Student: The target is a DUF523 domain-containing protein from bacteria: MKYRFKIGISACLLGNKVRYDGAHAYDRYLEETIGKFVEWVAVCPEVECGLQVPREPMRLEGNPASPRLLTKKTGIDHTNRINGWCKKRLIRLKKEDISGFIFKSRSPSCGLRSVKVYMMPSTNSIRTGRGIFAEAFIRRFPGIPVEDEDRLIGNYRLDNFMERVFMPGRWKSPEDGSKTAWI

The starting design is a 68-residue minibinder: QSLEELVEILQELREEYKELRKELAEAMKKKSHNSEKVKKLIRKLMDVQQKFRRALKKLLKKAYKENQ

Predicted starting complex, target first:
């Protein structure tokens, strides 16, 4: 009947073979714990925006605040493709009423933090980037809790994430003198 | 307590939380945002959050054990 909170997730974490090399990144821990009582909304930005499996691996290049998504060897720029898709997908995600999102770490589309951004035309990189879809998601839904899968190891971190998913907002005791605007 | 029972408890607590948030939002639209009604609603929200934390911890621990 009505049962489950919807949580967005990078599709490869559910065992979908959508990575550039046709592999998956199945996360047994997430499925065997919260997977029993949440409804997953699987998202693979690279496949959904029209890229093949397998495909040439891609990386972020340029300005870490506004990176480009390029194929590593051939240099094909897919930035406009993925940005156009993000706009449409985020409208659908709003209608799907998701309560949180779990991103695949290090991905140039889904990585939440410390994603490599290469400085053109060198092989030098810095680890200050965020995947293009992850950035668009956070800007669109600043109130929706997000985390990457490798930060959800162990019950304490998973407990914290799930509490934020189910119980949004910040509440403090009136007796501590704090006043906070709440929705 | 089965996994299903714990999920039902969490869902009930979340529904109560959502209702209390709506009541709080309505109470805060009035000119007195320091009213005793607002303070009482905040305490109820904190109580529901605490119950939720305890039930969630039980659920995750039980789900993990059943997959061992």
């Amino acid at each position: 009947m009505k049962y489950r909170f919807k949580i967005g997730i990078s599709a490869c974490l559910l065992g979908n073979k959508v990575r550039y090399d046709g592999a998956h990144a199945y996360d047994r821990y997430l499925e065997e714990t919260i997977g029993k009582f949440v409804e997953w909304v699987a998202v693979c930005p690279e496949v959904e925006c029209g890229l093949q499996v397998p495909r040439e691996p891609m990386r972020l290049e340029g300005n870490p605040a506004s990176p480009r998504l390029l194929t590593k060897k051939t240099g094909i720029d897919h930035t406009n493709r993925i940005n156009g898709w993000c706009k449409k997908r985020l409208i659908r995600l709003k209608k799907e009423d998701i309560s949180g999102f779990i991103f695949k770490s290090r991905s140039p589309s889904c990585g939440l933090r410390s994603v490599k951004v290469y400085m053109m035309p060198s092989t030098n990189s810095i680890r200050t980037g965020r995947g293009i879809f992850a950035e668009a998601f956070i800007r669109r839904f600043p109130g929706i809790p997000v985390e990457d899968e490798d930060r959800l190891i162990g019950n304490y971190r998973l407990d914290n994430f799930m509490e934020r998913v189910f119980m949004p907002g910040r509440w403090k005791s009136p007796e501590d003198g704090s006043k906070t605007a709440w929705i | 307590q089965s996994l299903e029972e714990l999920v039902e408890i969490l869902q009930e607590l979340r529904e109560e939380y959502k209702e209390l948030r709506k009541e709080l939002a309505e109470a805060m639209k009035k000119k007195s945002h320091n009213s005793e009604k607002v303070k009482k609603l905040i305490r109820k929200l904190m109580d529901v959050q605490q119950k939720f934390r305890r039930a969630l911890k039980k659920l995750l621990k039980k789900a993990y054990k059943e997959n061992q």

How does it sit on the target?

Tutor: All structures and binding outcomes here are computed predictions, not measurements. The binder uses two helices. On the first, Val7 rests against target Phe37, Arg14 against Phe5 and Phe166, and Tyr17 against Met167 and Pro168. On the second, Phe52, Leu56, Leu59 and Leu60 cover a largely hydrophobic surface including target Phe37, Leu158, Met162 and Phe166. Binder Arg53 forms a salt bridge with target Glu163.

Student: With tyrosine in place of Leu24, does the binder hold more tightly or more loosely?

Tutor: Neither; it is predicted to bind about as well. Leu24, on the first helix, leans on target Trp171, whereas tyrosine finds no lasting partner. Binder Arg21 and Gln49 gain hydrogen bonds to the target backbone, which may compensate. Leucine stays.

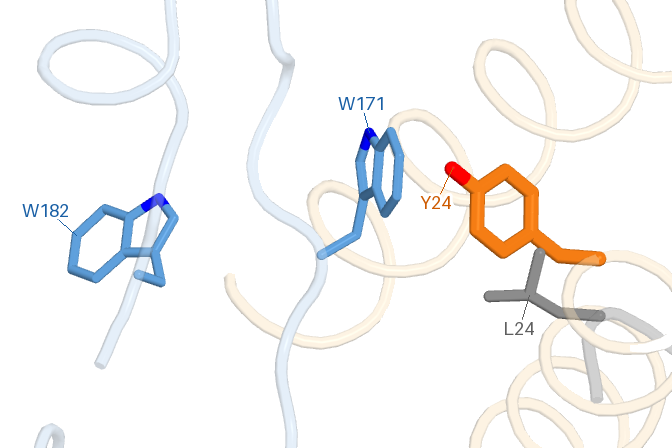
Tyrosine in place of Leu24 near target Trp171 and Trp182, with the old side chain gray, the new one orange and target residues blue. These views use one predicted model apiece and draw its polar contacts as dashes; the text counts only contacts that most of the models share.

Student: Which way does affinity move with methionine in place of Tyr17, lysine in place of Arg53, and aspartate in place of both Ala63 and Asn67?

Tutor: Downward, in the prediction. The variant has no reliable placement, so its contacts are unknown. Binder Ala63 and Asn67 sit against target Thr33 and Glu32, and aspartates so near that glutamate might be repelled, but no single replacement can be blamed. None is kept.

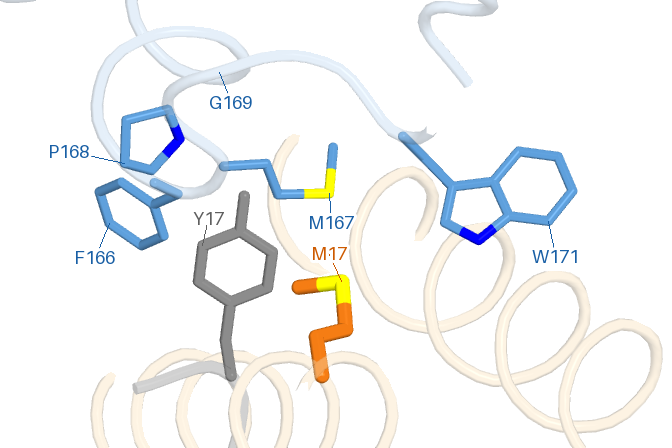
Methionine in place of Tyr17, near target Met167, Pro168 and Trp171.

Student: Does methionine in place of Leu60 retain, exceed or fall short of the starting design's binding?

Tutor: It exceeds it, as modelled. Leu60, on the second helix, touches target Phe37, Leu158 and Asp159. Methionine keeps these and also reaches Ile34 and Met162, so its longer, flexible side chain probably fits this hydrophobic patch more fully. This becomes the best design so far.

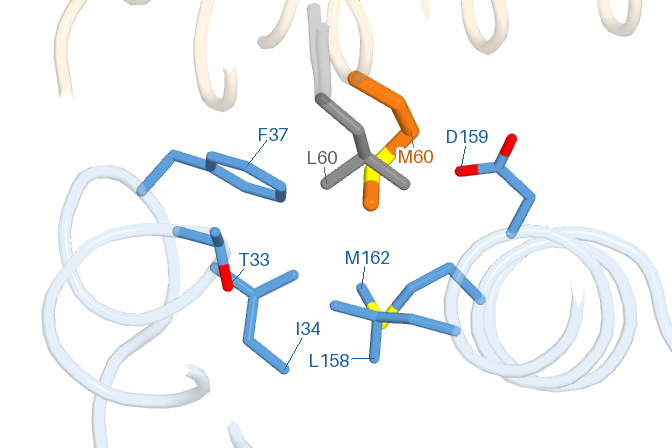
Methionine in place of Leu60, among target Ile34, Phe37, Leu158 and Met162.

Student: Does glutamine in place of Tyr17 hurt or help that design?

Tutor: Neither, by prediction. Glutamine still lies against target Met167 but lacks tyrosine's hydrogen bond to the backbone of Gly169. The ring and that bond seem dispensable, though with no clear gain Tyr17 stays.

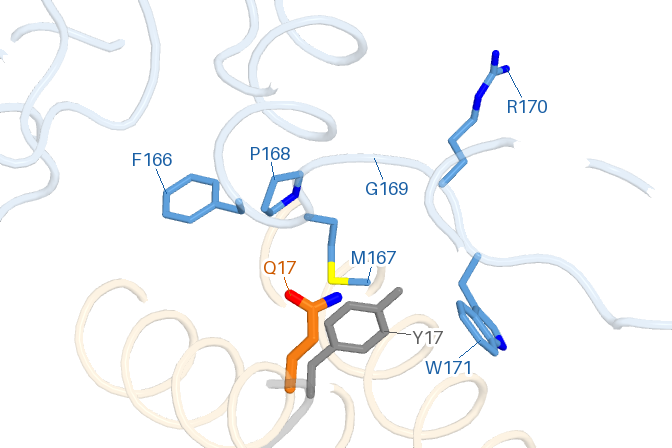
Glutamine in place of Tyr17, near target Met167 and Gly169.

Student: Imagine leucine in place of Arg14. How would affinity compare?

Tutor: The computed affinity is roughly unchanged. Arg14 contacts target Phe5 and Phe166 and hydrogen-bonds to the latter's backbone. Leucine keeps only Phe5, while binder Gln11 gains a hydrogen bond to the backbone of target Tyr3, perhaps offsetting the loss. The replacement is not adopted.

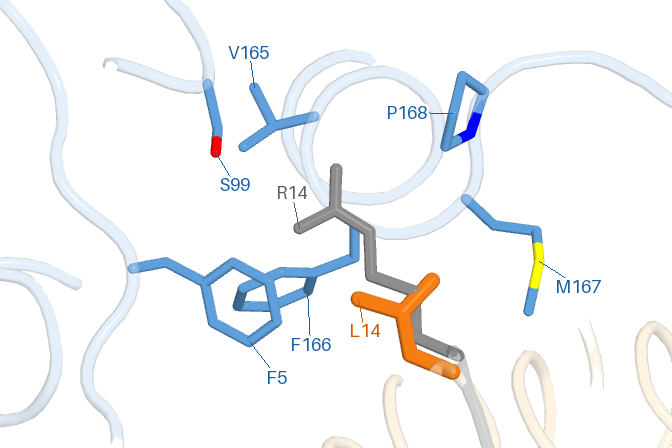
Leucine in place of Arg14, near target Phe5 and Phe166.

Student: Is binding tighter or looser with arginine in place of Tyr64?

Tutor: Tighter, the prediction says. Near the end of the second helix, Tyr64 touches target Thr33 and hydrogen-bonds to Asp159 and the backbone of Asn155. Arginine forms a salt bridge with Asp159 and hydrogen bonds to target Tyr29 and Asn155. A positive group with several hydrogen-bond donors plausibly suits this polar, acidic spot. Binder Asn67 also gains hydrogen bonds to target Glu32 and Lys36. Arg64 joins Met60 in the best design so far.

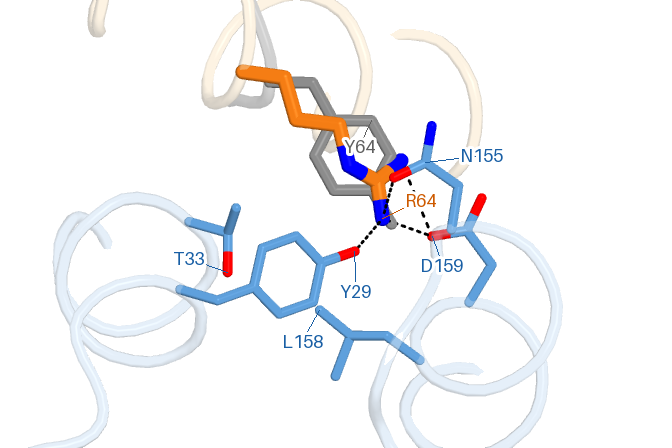
Arginine in place of Tyr64, near target Tyr29, Asn155 and Asp159.

Student: Where does affinity go with phenylalanine in place of both Arg14 and Arg53, proline in place of Leu24, and alanine in place of Leu59?

Tutor: Sharply downward, as computed, and no dependable pose emerges. Proline may disrupt the first helix, alanine offers target Phe37 less surface, and phenylalanine cannot form a salt bridge with target Glu163. These are only possible reasons. The variant is dropped.

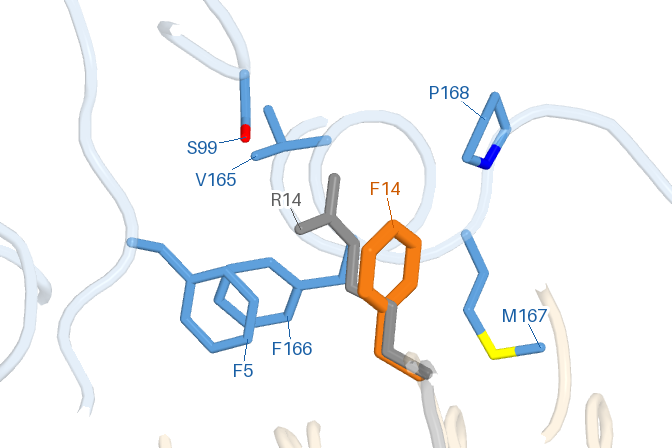
Phenylalanine in place of Arg14, laid onto the earlier design's pose near target Phe5 and Phe166.

Student: Take phenylalanine in place of Leu3, tyrosine in place of Leu24, alanine in place of Arg53 and valine in place of Ala63. Does that match, exceed or fall short of the best design so far?

Tutor: Its predicted binding falls short. Binder Phe3 adds contacts with target Met1 and Phe37, but Ala53 loses the salt bridge and hardly reaches target Glu163. Val63 keeps target Thr33 while losing Phe37 and a backbone hydrogen bond to Lys36, and binder Met60 slips off target Met162. The losses may outweigh the gains, and nothing carries forward.

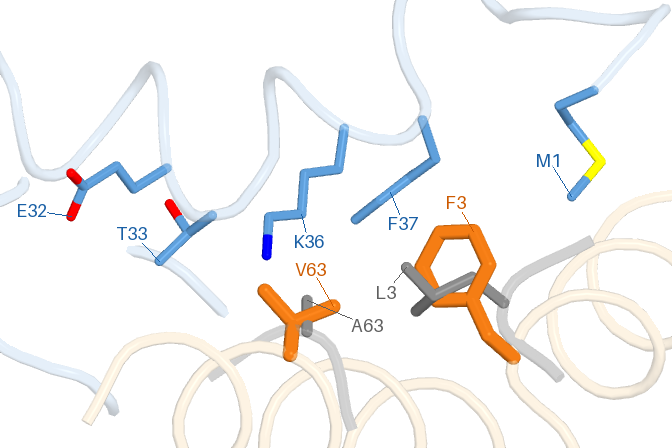
Valine in place of Ala63 and phenylalanine in place of Leu3, near target Met1, Thr33, Lys36 and Phe37.

Student: Does it help or hurt to put phenylalanine in place of Tyr17, histidine in place of Arg21, serine in place of Arg53 and glutamate in place of Leu56?

Tutor: It hurts modelled binding. Phe17 and His21 lack their predecessors' hydrogen bonds to the target backbone, and Ser53 loses target Glu163. Glu56 pairs with target Arg170, but gives up Met162 and brings its negative charge close to Glu163, which is probably unfavorable. All are discarded.

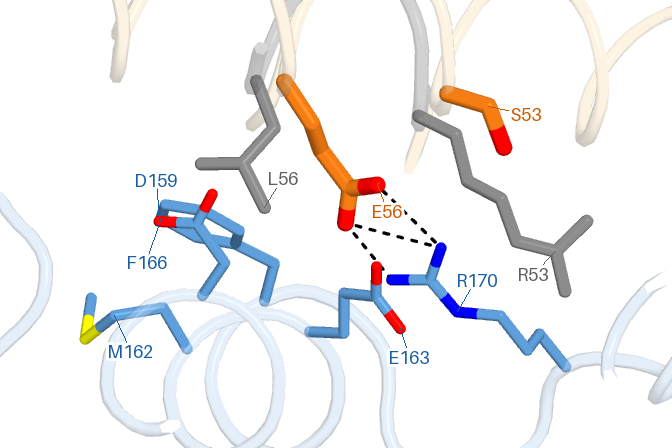
Glutamate in place of Leu56 and serine in place of Arg53, near target Met162, Glu163 and Arg170.

Student: Suppose we have isoleucine in place of Leu10, valine in place of Arg14, leucine in place of Arg53 and alanine in place of Asn67. How does affinity compare?

Tutor: It is predicted to be higher. Ile10 and Val14 still touch target Phe166, Leu53 lies against target Glu163, and Ala67 against target Glu32. A salt bridge and several hydrogen bonds vanish, but so does Arg53's positive charge beside target Arg170. That relief may help, as may binder Leu59's new contact with Phe166, though the credit cannot be divided. All four enter the best design so far.

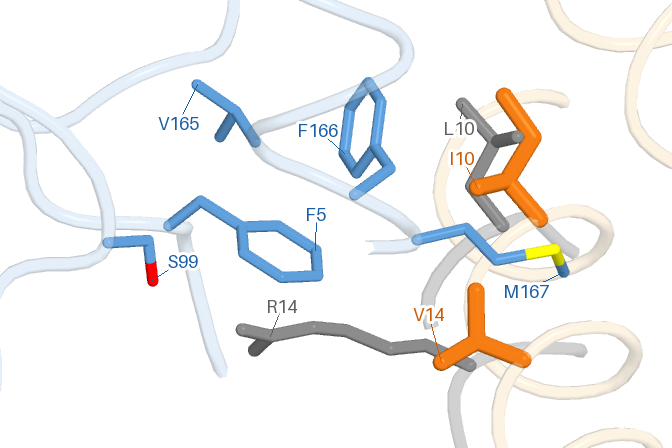
Valine in place of Arg14 and isoleucine in place of Leu10, near target Phe5 and Phe166.

Student: Is the hold tighter or looser with phenylalanine in place of Val14, asparagine in place of Arg21, arginine in place of Ile42 and proline in place of Gln49?

Tutor: Far looser, by prediction, and the binder shifts. Asn21, Arg42 and Pro49 make no stable contact, whereas Arg21 held the backbone of target Gly169, and Ile42 and Gln49 held target Trp171. Proline may also distort the second helix. Although Phe14 reaches target Phe5 and Trp171, the variant is set aside.

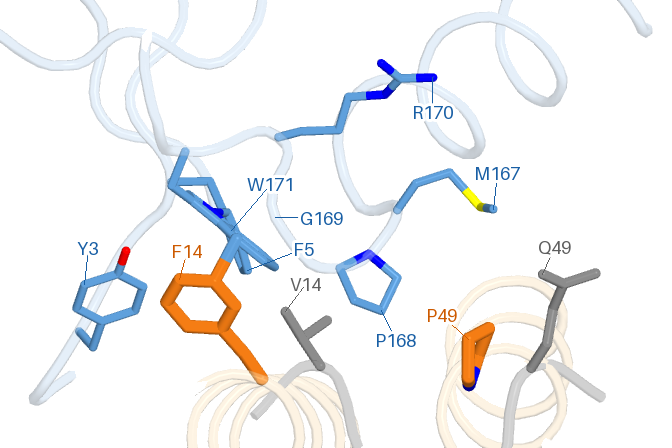
Phenylalanine in place of Val14 and proline in place of Gln49, near target Phe5, Arg170 and Trp171.

Student: Which direction does affinity take with asparagine in place of Gln49, valine in place of Leu53, phenylalanine in place of Leu59 and aspartate in place of Glu66?

Tutor: Steeply downward in the model, again with a shifted pose. Asn49 hydrogen-bonds to target Arg170 but loses the Trp171 backbone, Val53 only grazes target Glu163, and Phe59 keeps target Phe37 but loses Phe166. Asp66 has no steady partner. Shortening some side chains while enlarging another may spoil the second helix's fit. None is kept.

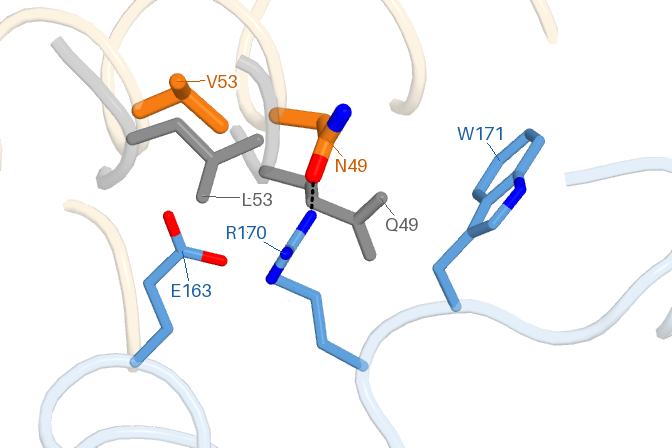
Asparagine in place of Gln49 and valine in place of Leu53, near target Glu163, Arg170 and Trp171.

Student: With isoleucine in place of Gln11, aspartate in place of Tyr17, glutamate in place of Gln49 and asparagine in place of Leu56, does binding match, exceed or fall short of the best design so far?

Tutor: It is expected to exceed it. Ile11 rests on target Phe5, giving up Tyr3, and Asp17 keeps only target Met167. Glu49 forms a salt bridge with target Arg170 and a hydrogen bond to Trp182. Asn56 bonds to the backbone of target Asp159 without putting a charge beside Glu163. Binder Phe52 and Leu53 also gain target Trp171. Any of these could contribute, and the four replacements carry forward together.

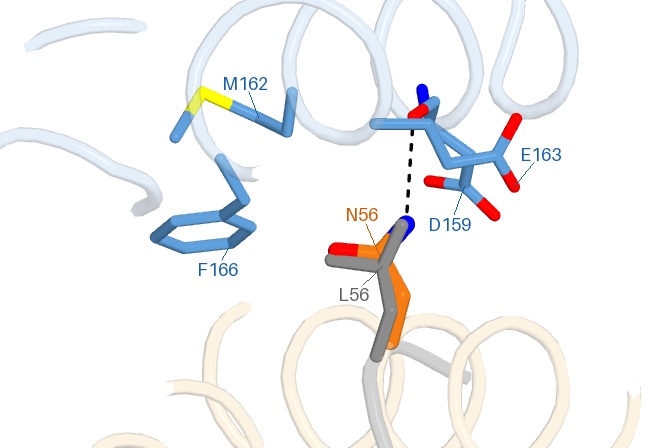
Asparagine in place of Leu56, near target Asp159, Glu163 and Phe166.

Student: Does glutamine back in place of Glu49 hurt or help?

Tutor: Neither, as computed. Glutamine touches target Trp171 but loses Arg170 and Trp182. The salt bridge therefore seems unnecessary, and Glu49 alone is unlikely to explain the preceding gain. The design keeps glutamate.

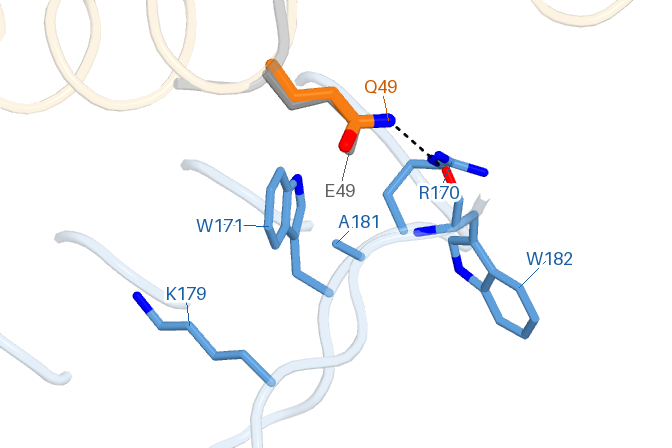
Glutamine in place of Glu49, near target Arg170, Trp171 and Trp182.

Student: Picture alanine in place of Leu3, valine in place of Ile11, aspartate in place of Glu49 and tyrosine in place of Phe52. How would affinity compare?

Tutor: Predicted affinity is much lower. Ala3 and Val11 still touch the target, but Asp49 trades target Arg170, Trp171 and Trp182 for Met167. Tyr52 loses target Glu163 and Trp171, and binder Arg64 loses hydrogen bonds. Releasing Trp171, or adding a hydroxyl among hydrophobic neighbors, could be costly, but neither is tested alone. The variant is dropped.

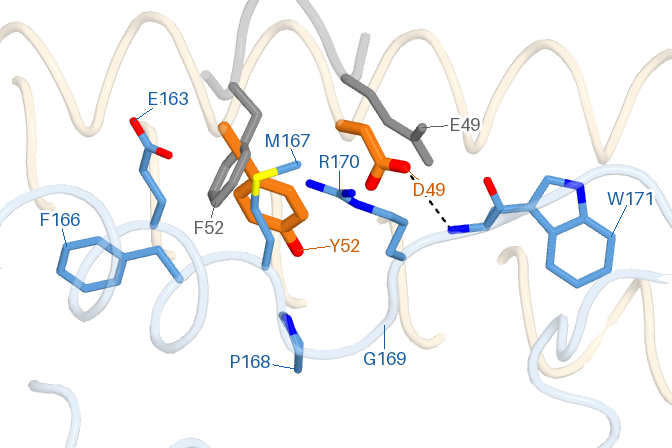
Tyrosine in place of Phe52 and aspartate in place of Glu49, near target Phe166, Met167 and Trp171.

Student: Which design is best overall?

Tutor: The one carrying Ile10, Ile11, Val14, Asp17, Glu49, Leu53, Asn56, Met60, Arg64 and Ala67. Its interface is confidently modelled, and it is predicted to bind far better than the start: QSLEELVEIIIELVEEDKELRKELAEAMKKKSHNSEKVKKLIRKLMDVEQKFLRANKKLMKKARKEAQ

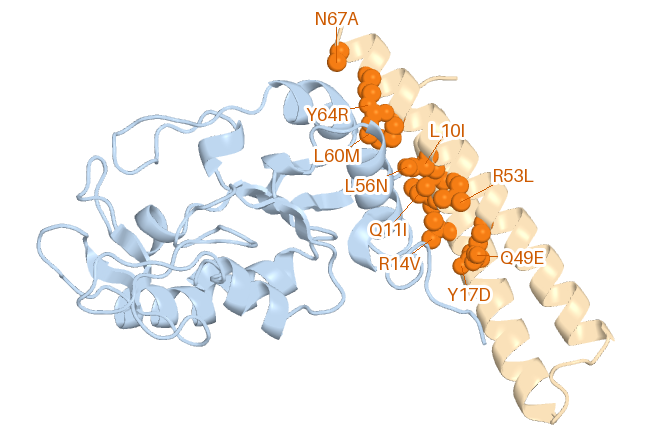
The final complex, with the target pale blue, the binder pale orange and side chains that differ from the start as orange spheres.

Student: What does this target want from a binder?

Tutor: The predictions most clearly favor methionine at binder position 60, reaching target Ile34, Leu158 and Met162, and arginine at 64, facing target Tyr29, Asn155 and Asp159. Each helps as a single replacement.

Less directly, they favor hydrophobic side chains at binder positions 10, 11, 52, 53 and 59, covering target Phe5, Phe37, Phe166 and Trp171. Position 56 suits an uncharged residue, and 49 takes glutamate or glutamine, both long enough to reach Trp171. Positions 14 and 17 tolerate some variety.

They lean against proline within the helices, acidic residues at 56, 63 and 67 near target Glu163 or Glu32, short side chains at 49 and 53, and replacing binder Phe52 or Leu59. Those cautions are less certain, because each comes from variants with several replacements.